The starting design was a 63-residue minibinder whose three helices and adjoining loops lay against strands and loops of threonylcarbamoyl-AMP synthase from Dichelobacter nodosus. All structures and binding effects described here were computed, not measured.

Target sequence: MNEKACWQLPQDKESVYRHIFAGGVFAYPTEAVYGLGGNPADERAVCEILRLKGRTAAKGLIMVAGNWAQCCGWVSGVSKRDQAEMMDWAGDYPTTFIVYAGEKLCAHVATADGKTAIRISQHPLIQELCALIGQPLLSTSANLSGQEPARSVAAVRQYFPDLPMVLGALGAAERPSRIIDWHSRQVIRA

Starting design: SREYRRVLERLRRELEDLFNSGYALMVEYIRLVNAAEAFADFLKDRDEEVYEETKKLVYEYGF

Folding the sequences together gives this model.
């Protein structure tokens, strides 16, 4: 019996909202692969993602947001001028920025040097999710330890048979996002 | 080959040490994953066994 939640937006927005703010984790499509998401302020969500992936530390947990207004308090040291420059990069190709963490972020998501990573996504579903909750969403690839990221609902179900998911299409990106360390302006991953 | 396996084991050890220390810095972590991915790309069509093991390492530590 397939009773696992398969949500569609906007029809299921109340269920998705409630799940996220209860510390729930779910799968959803991103620019390239399916990801795991949850509330970045909620240690329950962070710990559950780590458990699902078989990880002992916050490896590869980032934030995604729909716009910079949603990021107030979640990152620090990002001026309005920085935001404009970052959006030029993000408009060209999905880009993740390494920035200093803000006070709202669960400590486990920041590294020892107080840094975290954030992507401002143009993916329609991510835009909808972040608009629904008014803040960034956790993001990491949907995979078990040592396995390739899921690129289909079937693969998500194989890896995480009990996990709720938000249905939608993958974006057009074939490669992972670009990564830029904003402080140094170094491109870490092209 | 033996040399390729030695490189893989060094990458694995460096990633393990980084996270076992409790001082995983974001840029250092990402650079190591990138190095592993670049090595996997190099190994494609050169050493299938080490390639597959290197890809597993990339998937374990990647975003």
């Amino acid at each position: 019996m397939n009773e696992k939640a398969c949500w569609q937006l906007p029809q299921d927005k109340e269920s998705v909202y409630r799940h996220i703010f209860a510390g729930g984790v779910f799968a959803y499509p991103t620019e390239a692969v399916y990801g795991l998401g949850g509330n970045p302020a909620d240690e329950r969500a962070v710990c559950e993602i780590l458990r699902l992936k078989g990880r002992t530390a916050a490896k590869g947990l980032i934030m995604v947001a729909g716009n910079w207004a949603q990021c107030c308090g979640w990152v620090s040291g990002v001026s309005k001028r920085d935001q404009a420059e970052m959006m030029d990069w993000a408009g060209d190709y999905p880009t993740t920025f390494i920035v200093y963490a803000g006070e709202k972020l669960c400590a486990h998501v920041a590294t020892a040097d107080g840094k975290t990573a954030i992507r401002i996504s143009q993916h329609p579903l991510i835009q909808e999710l972040c608009a629904l909750i008014g803040q960034p969403l956790l993001s990491t690839s949907a995979n078990l330890s040592g396995q390739e990221p899921a690129r289909s609902v079937a693969a998500v179900r194989q890896y995480f048979p009990d996990l709720p998911m938000v249905l939608g299409a993958l974006g057009a990106a074939e490669r992972p996002s670009r990564i830029i360390d904003w402080h140094s302006r170094q491109v870490i991953r092209a | 080959s033996r040399e390729y396996r030695r490189v893989l084991e060094r990458l694995r050890r460096e990633l393990e040490d980084l996270f076992n220390s409790g001082y995983a810095l974001m840029v250092e972590y990402i650079r190591l994953v990138n190095a592993a991915e670049a090595f996997a790309d190099f190994l494609k069509d050169r050493d299938e066994e080490v390639y597959e093991e290197t890809k597993k390492l990339v998937y374990e530590y990647g975003f």

The binder's second helix and the loop before it rested on target Ile98, Ile179 and Ile188. Its first helix touched target Lys59, and its third met the target loop from Gly146 to Pro149. Each step mutated the template, meaning the best design so far.

## Step 1: F19E+K56R

Binder Phe19 lay against target Lys59, and binder Lys56 against target Gly146. With F19E+K56R, the predicted interaction kept about the template's strength. Glu19 formed a salt bridge with target Arg55 and a hydrogen bond to target Thr56, while Arg56 stayed on Gly146. Lost backbone hydrogen bonds to Arg55 may have offset these gains, and the mutations were not retained.

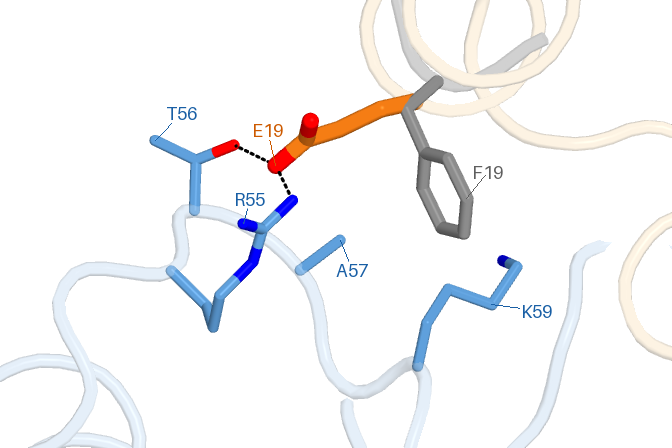
F19E, with the old side chain gray, the new one orange, and target Arg55, Thr56, Ala57 and Lys59 blue. These views use one predicted model apiece and draw its polar contacts as dashes; the text follows the consensus of the predictions, so the two can differ.

## Step 2: M26R

Binder Met26 nestled among target Ile98, Thr111, Lys115 and Thr116. The binder with M26R was predicted to underperform the template. Arg26 paired with target Asp113, but the original packing disappeared and the pose shifted. A long, charged side chain probably suited this partly nonpolar patch poorly.

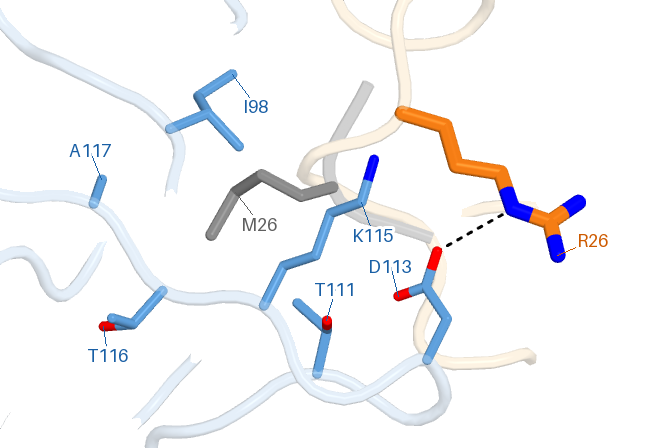
M26R with target Ile98, Thr111, Asp113, Lys115 and Thr116.

## Step 3: Y29N

Binder Tyr29 touched target Lys59 and Gly60, hydrogen-bonding to the glycine's backbone. Built from the template, Y29N was modelled as neither clearly stronger nor weaker, and was set aside. Asn29 made no lasting contact, but a new salt bridge between binder Glu16 and target Arg55 may have compensated.

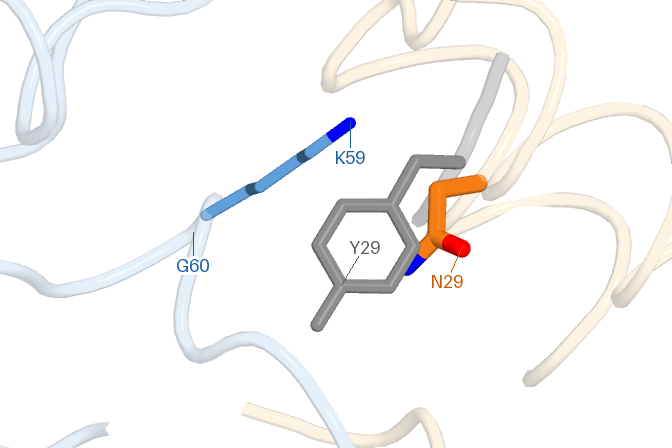
Y29N with target Lys59 and Gly60.

## Step 4: Y59E+F63E

Binder Tyr59 covered target Gly146 through Pro149, while binder Phe63 touched target Gly60, Ile62 and Ile179. The Y59E+F63E variant lost a great deal of predicted affinity and could not be placed reliably. Exchanging aromatic rings for carboxylates plausibly removed important packing, though neither mutation could be blamed alone.

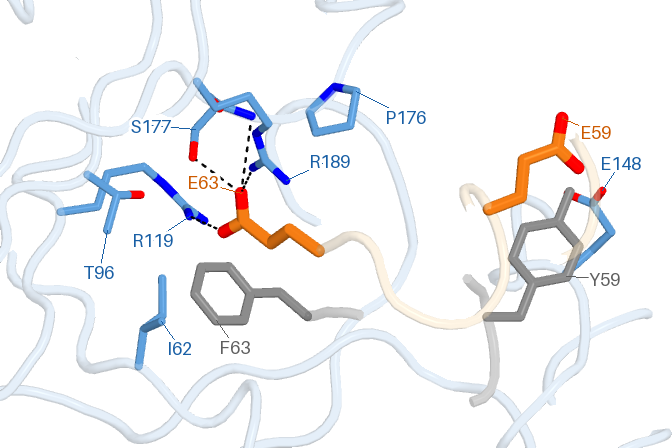
Y59E+F63E with target residues including Ile62, Arg119, Glu148 and Arg189.

## Step 5: V27R+F63I

Binder Val27 leaned on target Asp181, and Phe63 again offered its ring to target Gly60, Ile62 and Ile179. With V27R+F63I, the computed interaction lost much of the template's strength. The resulting pose was too uncertain for contacts to explain the loss.

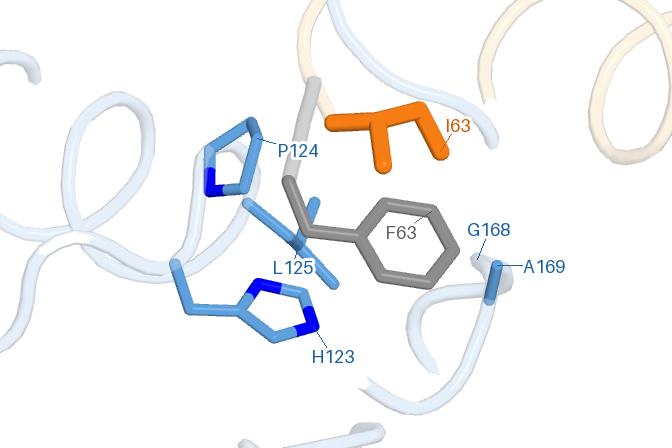
F63I, with the old binder laid onto the new pose, and target His123, Pro124, Leu125, Gly168 and Ala169.

## Step 6: Y59W

Besides covering its target loop, binder Tyr59 hydrogen-bonded through its backbone to target Arg55 and Asn143. The binder with Y59W roughly matched the template in prediction. Trp59 preserved those contacts, suggesting that either flat ring could serve and that extra size added little. Tyrosine stayed.

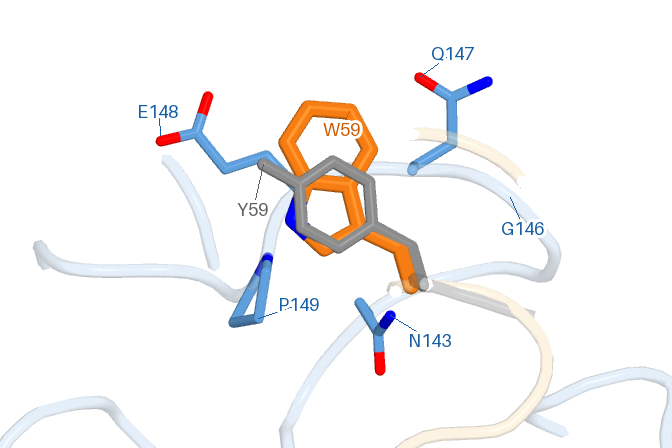
Y59W with target Asn143 and Gly146 through Pro149.

## Step 7: Y23R+Y59R

Binder Tyr23 rested on target Ala112, and Tyr59 on the target loop around Glu148. Made from the template, Y23R+Y59R was predicted to bind about equally well and was not adopted. Arg23 only grazed Ala112. Arg59 formed a salt bridge with Glu148 and a hydrogen bond to the backbone of target Gly146, which perhaps stood in for the ring's packing.

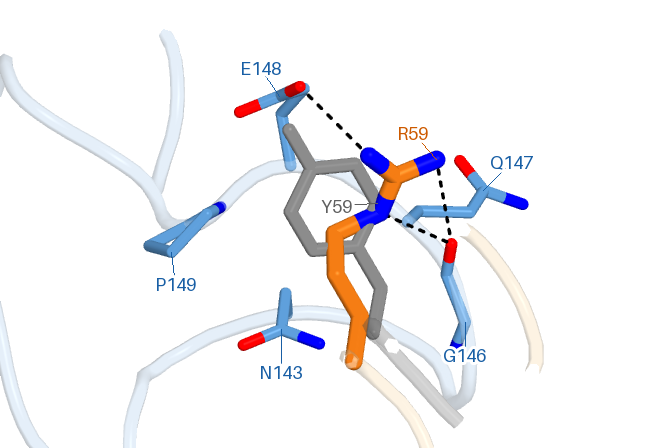
Y59R from the double mutant, with target Asn143 and Gly146 through Pro149.

## Step 8: Y59R

The binder's Tyr59 ring, lying along target Gly146 through Pro149, was now replaced alone. The Y59R variant suffered a large loss of predicted affinity and had no dependable pose. Arginine's tolerance here apparently depended on Y23R, for reasons the contacts did not reveal.

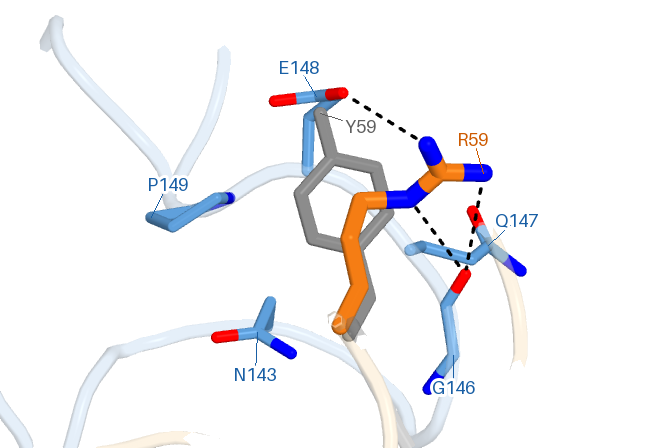
Y59R alone, with target Asn143 and Gly146 through Pro149.

## Step 9: M26L+R31A

Binder Met26 occupied the patch around target Ile98, while binder Arg31 hydrogen-bonded to target Gln186 and touched Ile188. With M26L+R31A, the modelled interaction gained strength, and this variant became the template. Leu26 kept methionine's packing partners and added a backbone hydrogen bond to target Asp113, whereas Ala31 scarcely reached Ile188. Binder Phe19 also gained contacts with target Arg55, Ala57 and Lys59. Better seating may have explained the gain, but the mutations' contributions were not separated.

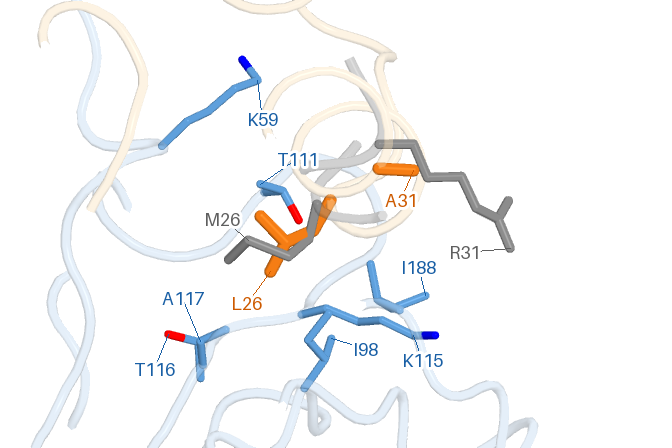
M26L+R31A with target residues including Ile98, Thr111, Thr116 and Ile188.

## Step 10: F19E

Binder Phe19 now pressed against target Arg55, Ala57 and Lys59. The binder with F19E was predicted to underperform the template slightly. Glu19 touched only target Thr56, without the salt bridge seen in step 1, so the lost packing probably went partly uncompensated.

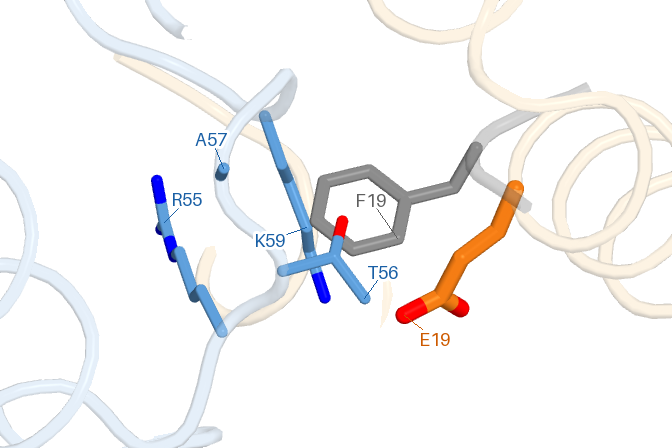
F19E with target Arg55, Thr56, Ala57 and Lys59.

## Step 11: K56Q

Binder Lys56 only brushed target Gly146. Built on this template, K56Q was computed to be neither appreciably stronger nor weaker, and was not kept. Gln56 made the same glancing contact, consistent with a position that contributed little.

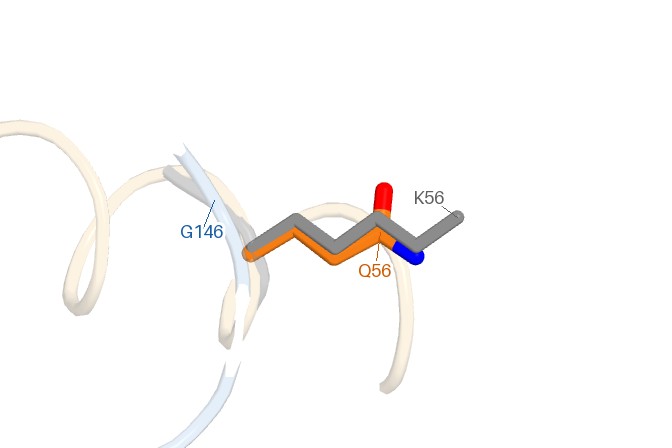
K56Q with target Gly146.

## Step 12: Y59K

Binder Tyr59 still covered target Gly146 through Pro149, with its backbone bonded to target Asn143. The Y59K variant lost predicted affinity heavily, and no trustworthy pose emerged. A flexible, charged chain was probably a poor substitute for a broad ring, despite the nearby target Glu148.

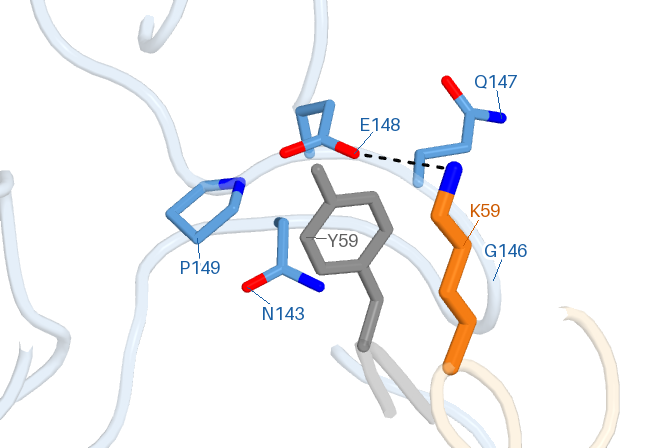
Y59K with target Asn143 and Gly146 through Pro149.

## Step 13: L26A

Binder Leu26 sat among target Ile98, Thr111, Lys115 and Thr116. With L26A, the predicted interaction grew stronger than the template's, and the mutation was carried forward. Ala26 had no persistent target contact, and the pose shifted. Binder Gly22 gained a backbone-to-backbone hydrogen bond with target Ala112, binder Tyr23 settled on Ala112 and Asp113, and binder Phe19 left target Lys59. The small side chain may have let the loop seat better, although similar new contacts had not rescued the bulky, charged M26R.

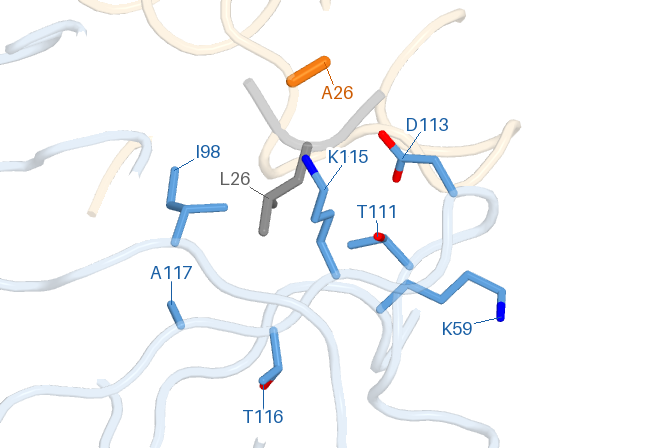
L26A with target Ile98, Thr111, Asp113, Lys115 and Thr116.

## Step 14: V27P+F63I

In the new template, binder Val27 touched target Asp181 and Ile188, and binder Phe63 touched only target Ile179. The V27P+F63I variant fell far in predicted affinity. Pro27 kept Ile188 but lost Asp181, while Ile63 kept Ile179 and added a backbone hydrogen bond to target Arg189. Proline might have constrained the second helix unfavorably, but this pair alone could not establish the cause.

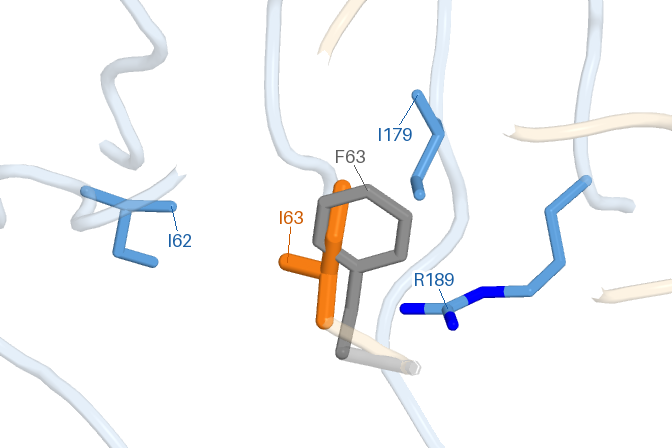
F63I from the double mutant, with target Ile62, Ile179 and Arg189.

## Step 15: F63I

Binder Phe63, resting on target Ile179, was mutated with Val27 left intact. The binder with F63I was predicted to outbind the template and replaced it. Ile63 again touched Ile179 and bonded through its backbone to target Arg189, perhaps because a smaller nonpolar side chain let the chain end reach that partner. The comparison pointed to V27P as the liability in step 14.

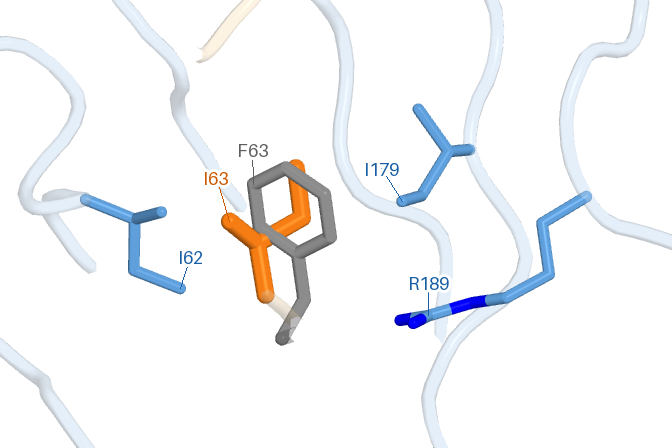
F63I alone, with target Ile62, Ile179 and Arg189.

## The resulting design

The best design carried M26A+R31A+F63I. It was predicted to bind far better than the start, through a confidently modelled interface.

Final design: SREYRRVLERLRRELEDLFNSGYALAVEYIALVNAAEAFADFLKDRDEEVYEETKKLVYEYGI

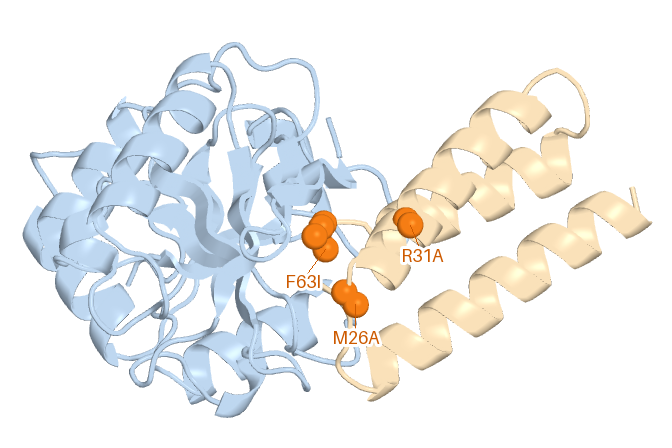
The whole final complex, with the target pale blue, the binder pale orange and side chains differing from the start as orange spheres.

The predictions favored nonpolar binder side chains against the target's strands: Leu25 on the Ile98 patch once held by binder Met26, Val27 on Asp181 and Ile188, Ile30 on Ile179 and Ile188, and Ile63 on Ile179. Aromatic binder residues covered the target's loops: Phe19 on Arg55 through Ala57, Tyr23 on Ala112 and Asp113, and Tyr59, for which tryptophan also served, on Gly146 through Pro149. Hydrogen bonds from binder Asn20, Gly22, Asn34 and Ile63 completed the interface. Several of these positions, including 25 and 30, were never varied, so their roles rested on contacts alone.

Elsewhere in the binder, the predictions favored a small residue at 26 and accommodated alanine at 31. They disfavored arginine at 26, proline at 27 and, mildly, glutamate alone at 19. Charge at 59 was tolerated only alongside Y23R. Overall, they favored preserved packing and backbone hydrogen bonds over added salt bridges.